Minibinder design against a bacterial DUF4186 domain-containing protein

Target sequence: MNALDPLFSRLSRSPFRTRFRLGAKERQYCWDKGAQVIDQHAAEFIAKRLAPAFPRNDGKQTPMRGHPVFIAQHATATCCRGCLAKWHNIPQGEPLSEEQQQYVVAVIHHWLVIQMNQP

Starting binder: DPELERQIKAVTKEAKAAVKNGASAETVKRLLRRLERLGARSPKLRSIVEREVSLIAAMLNARDRQ

All structures, and every gain, loss or tie in binding, were computed rather than measured.

1. The first swap was L55→I, in binder helix 3, where leucine lay against target G34, A35 and M116. The modelled interface deteriorated sharply, and the starting binder remained the parent sequence. No reliable complex emerged. Isoleucine branches closer to the backbone than leucine and may have fitted this site poorly.

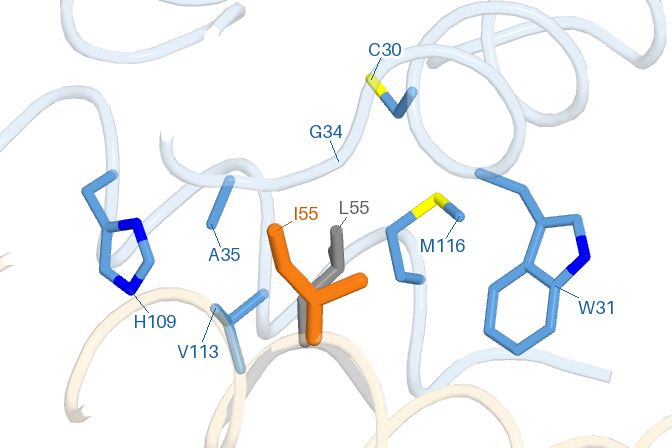
L55→I overlaid on the parent pose near target G34, A35 and M116, with the old side chain gray, the new one orange and target residues blue. Dashes in these pictures mark polar contacts in a single prediction; the text counts only contacts that most of the models share.

2. T12→K changed a helix 1 residue with no consistent target contact, and M59→G removed a helix 3 side chain resting on target W31 and M116. The design scored far above the parent sequence and replaced it. Binder K12 only grazed target Q36, and G59 hardly reached W31 and M116. These contacts did not explain the gain, and neither swap could be credited alone.

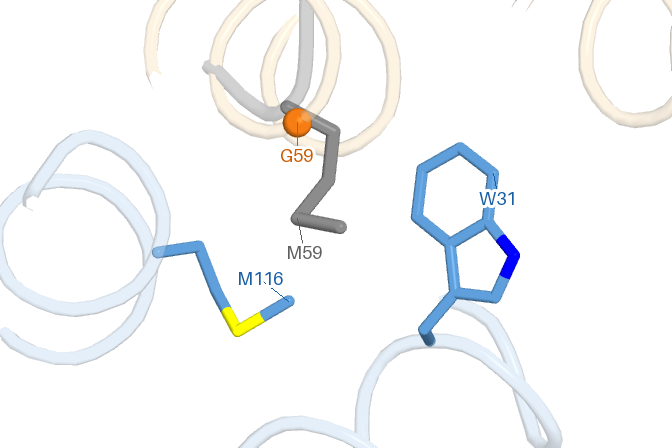
M59→G beside target W31 and M116.

3. E52→V replaced a helix 3 glutamate that sat against target G34 and A35 and hydrogen-bonded to the backbone of A35 and Q36. The calculation strongly disfavored it, and E52 stayed. The binder could not be placed with confidence, plausibly because a valine side chain cannot accept hydrogen bonds from backbone amides at the start of a target helix.

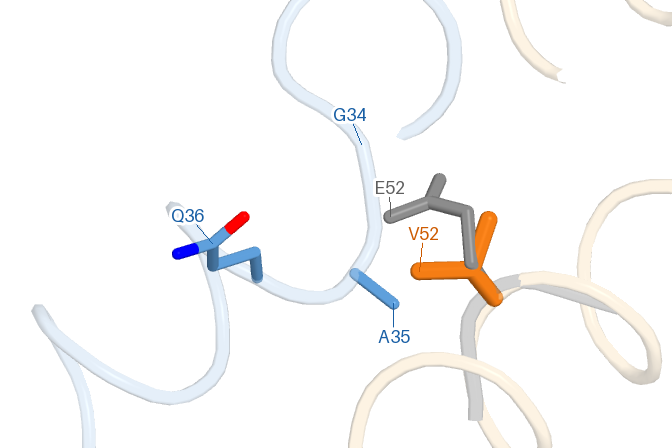
E52→V overlaid on the parent pose, with target G34, A35 and Q36.

4. R51→K and I56→F were combined in helix 3. The arginine had formed a salt bridge with target D39 and touched H109, while the isoleucine brushed target W31. This design underperformed badly in silico and was dropped. Its binding mode was unresolved. Lysine preserved the charge, so the bulkier phenylalanine seemed the likelier cause, though it was not tested alone.

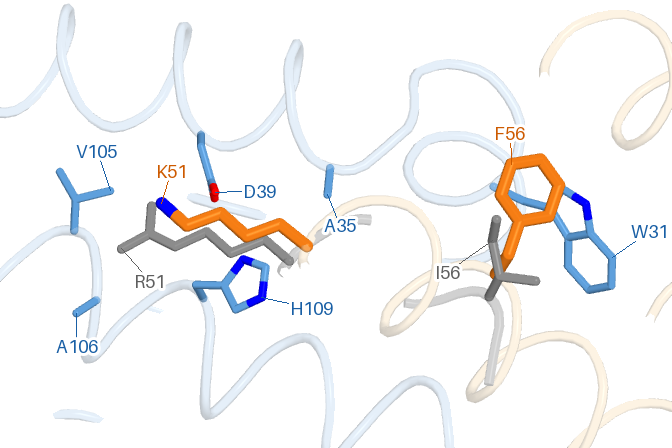
R51→K and I56→F with target W31, D39 and H109.

5. L55→F put an aromatic ring in place of the leucine contacting target G34, A35 and M116. Predicted affinity was higher, and the swap entered the parent sequence. Phenylalanine retained those contacts and added target C30, I38, H109, L112 and V113. The ring apparently filled a largely hydrophobic pocket between target helices that leucine had only partly occupied.

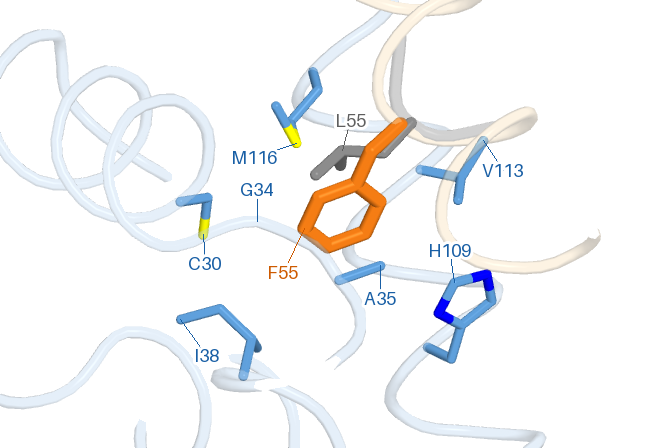
L55→F among target C30, I38, H109, V113 and M116.

6. F55→E exchanged that ring, seated among target C30, I38, L112 and their neighbors, for a carboxylate. The design scored far below the parent sequence and was discarded. No dependable pose was found, consistent with the cost of stripping water from a charge to bury it in a mostly nonpolar pocket.

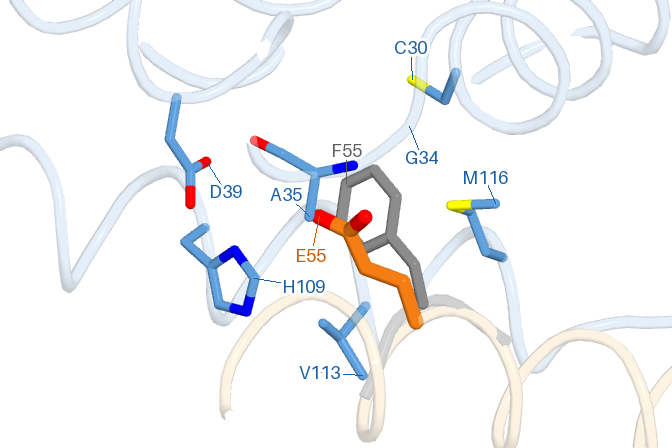
F55→E overlaid on the parent pose near target C30, A35, H109 and M116.

7. K16→N was paired with F55→W. In helix 1, K16 had lain against target W31 and hydrogen-bonded to its backbone, while F55 occupied the pocket. Predicted affinity was much lower, and neither swap was kept. The model gave no trustworthy arrangement. Asparagine may have been too short to reach the backbone, tryptophan too large for the pocket, or both.

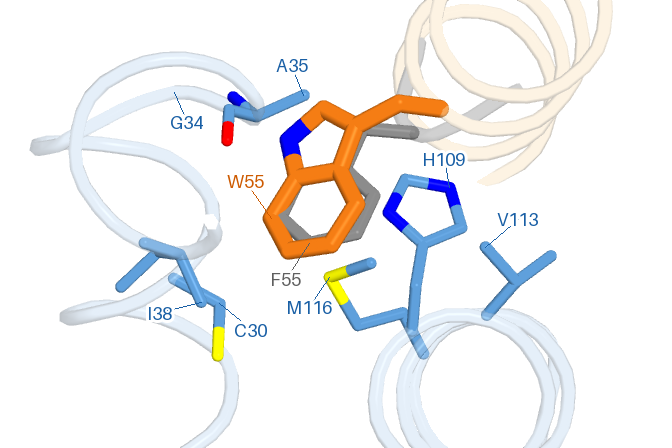
F55→W with target C30, I38, H109 and M116.

8. K20→E reversed the charge of a helix 1 residue with no lasting target contact, and R51→K changed the partner of target D39 and H109. The modelled interface improved, so both swaps were carried forward. Binder E20 rested on target W31 and hydrogen-bonded to it. K51 kept the salt bridge and lay against both D39 and H109. Binder I48 also gained contact with target D39, and binder I56 settled against W31. Fuller engagement of that tryptophan may have helped, although the two swaps were not separated.

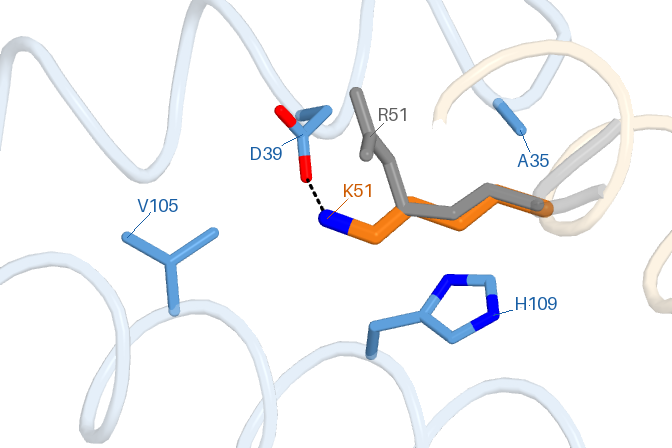
R51→K near target A35, D39, V105 and H109.

9. K16→L and K51→Q neutralized two binder lysines, the first bonded to the backbone of target W31 and the second paired with target D39. The pair was heavily disfavored by the calculation and set aside. No convincing complex formed in the model. Leucine cannot donate a side-chain hydrogen bond and glutamine cannot form a salt bridge, so either loss could have mattered.

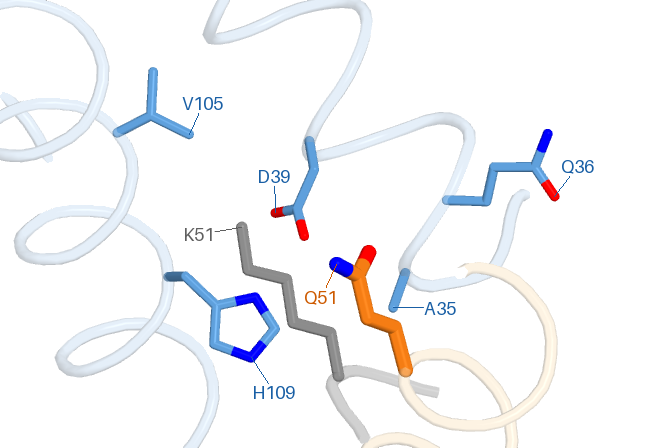
K51→Q beside target Q36, D39 and H109.

10. I56→Y and N61→T altered helix 3, where isoleucine leaned on target W31 and asparagine just reached target N117. The parent sequence far outperformed this design in silico and was retained. Placement of the binder was uncertain. Tyrosine might have crowded W31, echoing the aromatic swap in design 4, while threonine tends to suit helices poorly.

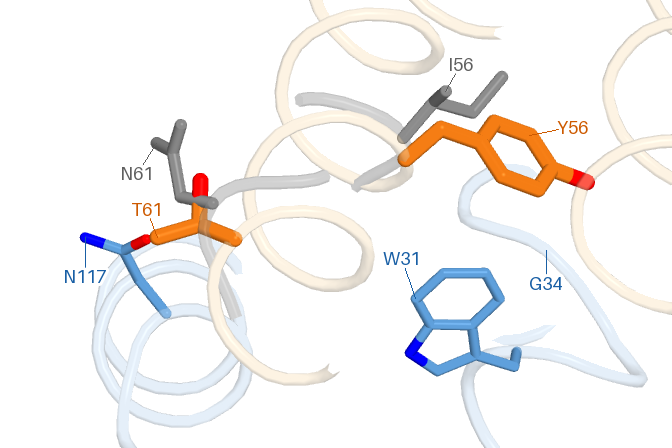
I56→Y and N61→T with target W31, G34 and N117.

11. I48→K changed a helix 3 residue touching target Q36 and D39, and F55→H changed the ring in the pocket. The modelled interface deteriorated severely, and both swaps were dropped. There was no reliable pose to inspect. The smaller, more polar histidine probably matched the pocket less well, though a contribution from K48 could not be excluded.

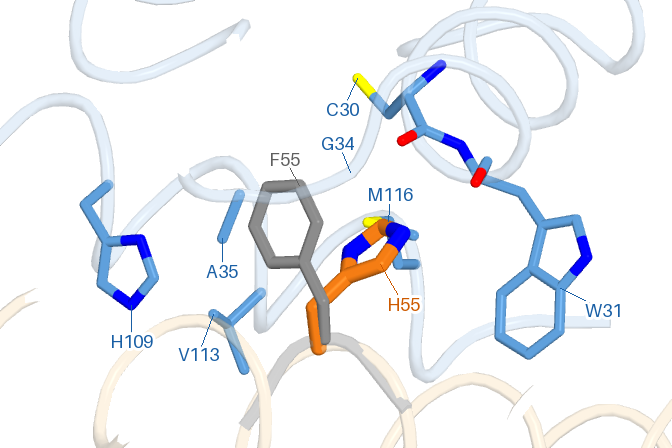
F55→H overlaid on the parent pose near target C30, H109, V113 and M116.

12. S54→V and I56→K replaced helix 3 residues lying against target V113 and W31, respectively. Predicted affinity fell steeply, leaving the parent sequence in place. The calculation settled on no clear orientation. Valine may have been too bulky beside V113, or lysine a poor substitute for a compact hydrophobic contact with W31.

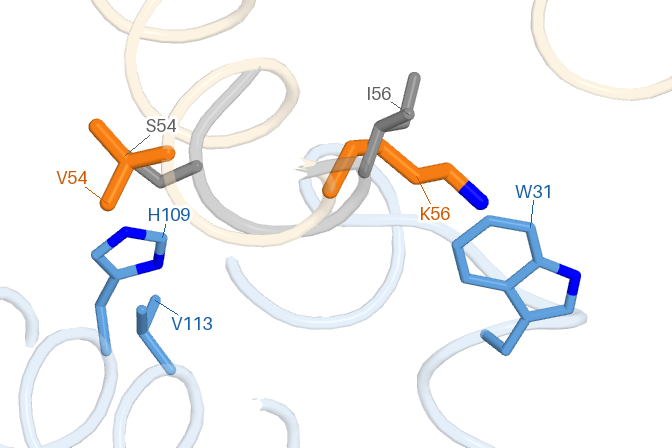
S54→V and I56→K overlaid on the parent pose, with target W31, H109 and V113.

13. E20→K and E52→K reversed two binder charges. E20 had hydrogen-bonded to target W31, and E52 to the backbone of target A35 and Q36. Scoring far below the parent sequence, the design was rejected. It had no well-defined pose. Earlier parents had tolerated K20, so suspicion fell on position 52, where lysine, like valine, offered no side-chain acceptor for the target backbone.

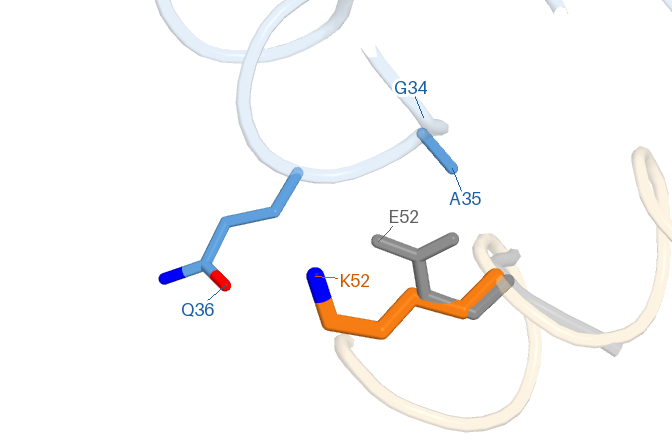
E52→K overlaid on the parent pose beside target G34, A35 and Q36.

14. A58→I enlarged a helix 3 residue nestled against target M116 and N117. Alongside it, R65→M replaced a loop arginine that hydrogen-bonded to the N117 backbone and touched target P119. The calculation strongly disfavored the combination, which was not kept. No secure docking arrangement was obtained. Crowding at position 58 and loss of the arginine's hydrogen bond were both plausible causes.

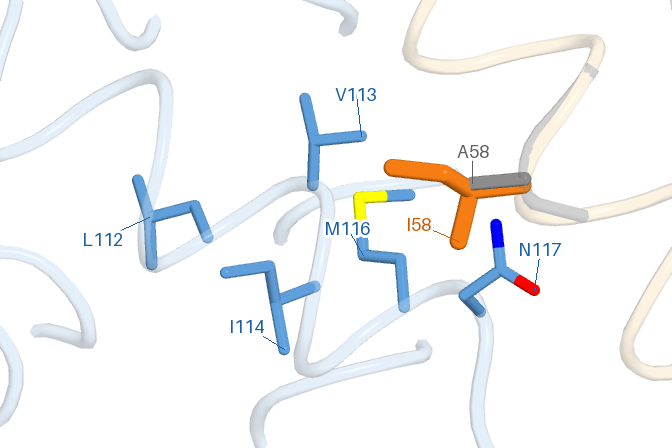
A58→I overlaid on the parent pose near target V113, M116 and N117.

15. R34→K changed a binder helix 2 residue without a persistent target contact, and K51→R restored arginine opposite target D39 and H109. Predicted affinity was essentially unchanged, and the parent sequence stood. R51 kept the salt bridge and the H109 contact, although binder I48 lost its contact with D39. Either positive residue seemed acceptable here, pointing indirectly to E20 as the source of the gain in design 8.

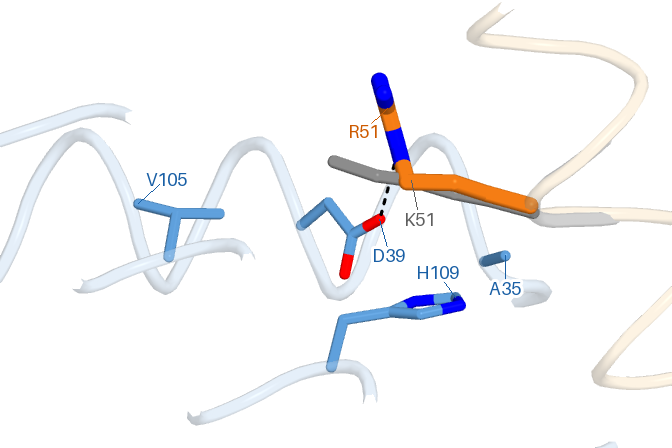
K51→R with target A35, D39, V105 and H109.

16. F55→W was made alone, at the phenylalanine enclosed by target C30, I38, H109, M116 and their neighbors. It underperformed by a wide margin in silico, and F55 stayed. Tryptophan touched the same target residues and added a hydrogen bond to the C30 backbone. However, binder I48 and K51 lost their packing against target D39, as did binder I56 against target W31. The larger ring seemed to fit only at the expense of the surrounding interface.

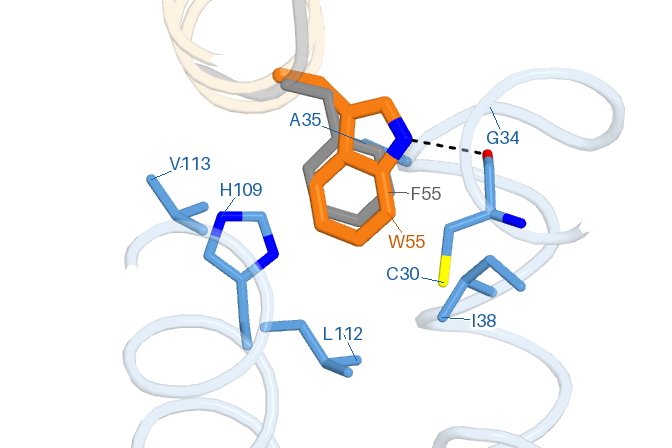
F55→W among target C30, I38, H109, L112 and V113.

17. E52→I and R65→A replaced two binder residues that hydrogen-bonded to the target backbone, E52 at A35 and Q36, and R65 at N117. The modelled interface deteriorated greatly, and neither swap was adopted. No credible pose remained. As with valine and lysine at position 52, loss of the carboxylate was a likely cause, perhaps compounded by removal of the arginine.

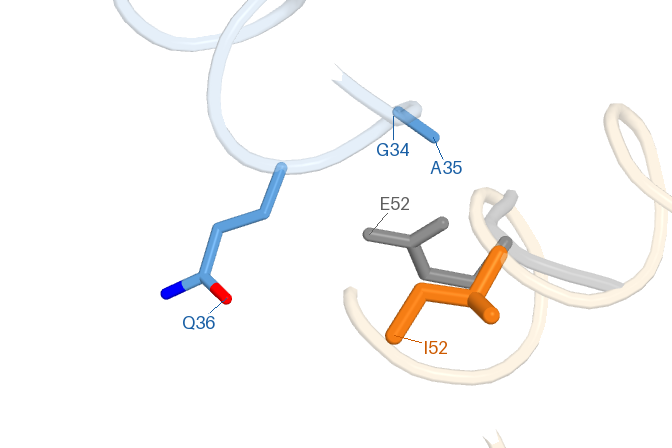
E52→I overlaid on the parent pose near target G34, A35 and Q36.

18. E20→K and K51→A replaced the glutamate bonded to target W31 and the lysine contacting target D39 and H109. The design scored far below the parent sequence and was not retained. K20 made no stable contact, and A51 only skimmed target A35, H109 and V113. Binder S54 lost its packing with V113, and F55 with target I38 and H109. Removing the salt bridge, the W31 contact or both may have loosened the seating of helix 3.

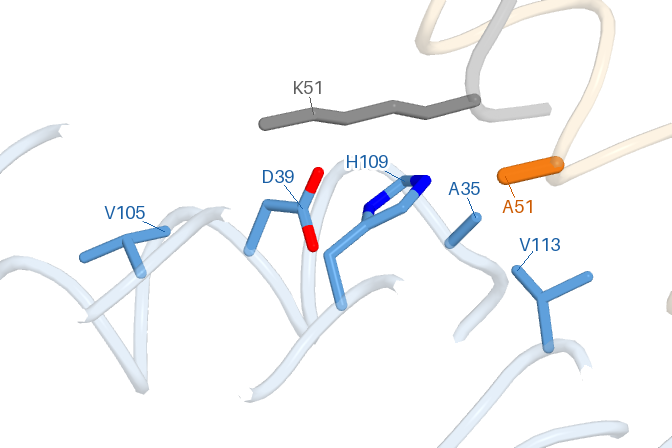
K51→A beside target A35, D39, H109 and V113.

Design 8 was the best overall, carrying T12→K, K20→E, R51→K, L55→F and M59→G. It scored far above the starting binder, and its interface was predicted with confidence.

Final binder: DPELERQIKAVKKEAKAAVENGASAETVKRLLRRLERLGARSPKLRSIVEKEVSFIAAGLNARDRQ

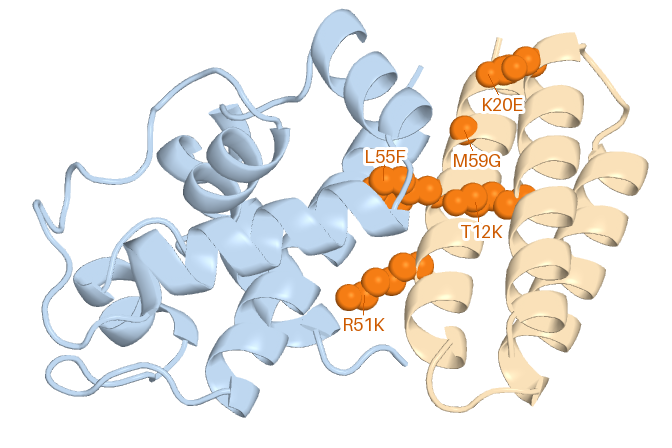
The final complex, with the target pale blue, the binder pale orange and side chains that differ from the start as orange spheres.

For this target, the predictions favored phenylalanine at binder position 55, filling the pocket formed by target C30, G34, A35, I38, H109, L112, V113 and M116. Beside it, they favored glutamate at 52 to bond to the backbone of target A35 and Q36, and lysine or arginine at 51 to pair with target D39. In the best model, binder K16, V19, E20 and I56 surrounded target W31, the small S54 and A58 lay against target V113 and M116, and R65 reached the backbone of target N117. Support for those residues, and for binder K12 and G59, came only from modelled contacts or paired swaps.

The clearest choices to avoid, by calculation, were isoleucine, glutamate or tryptophan at 55 and loss of the glutamate at 52. Paired swaps also argued, less decisively, against a neutral residue at 51, histidine at 55, aromatic residues or lysine at 56, bulkier side chains at 54 and 58, and replacement of K16 or R65.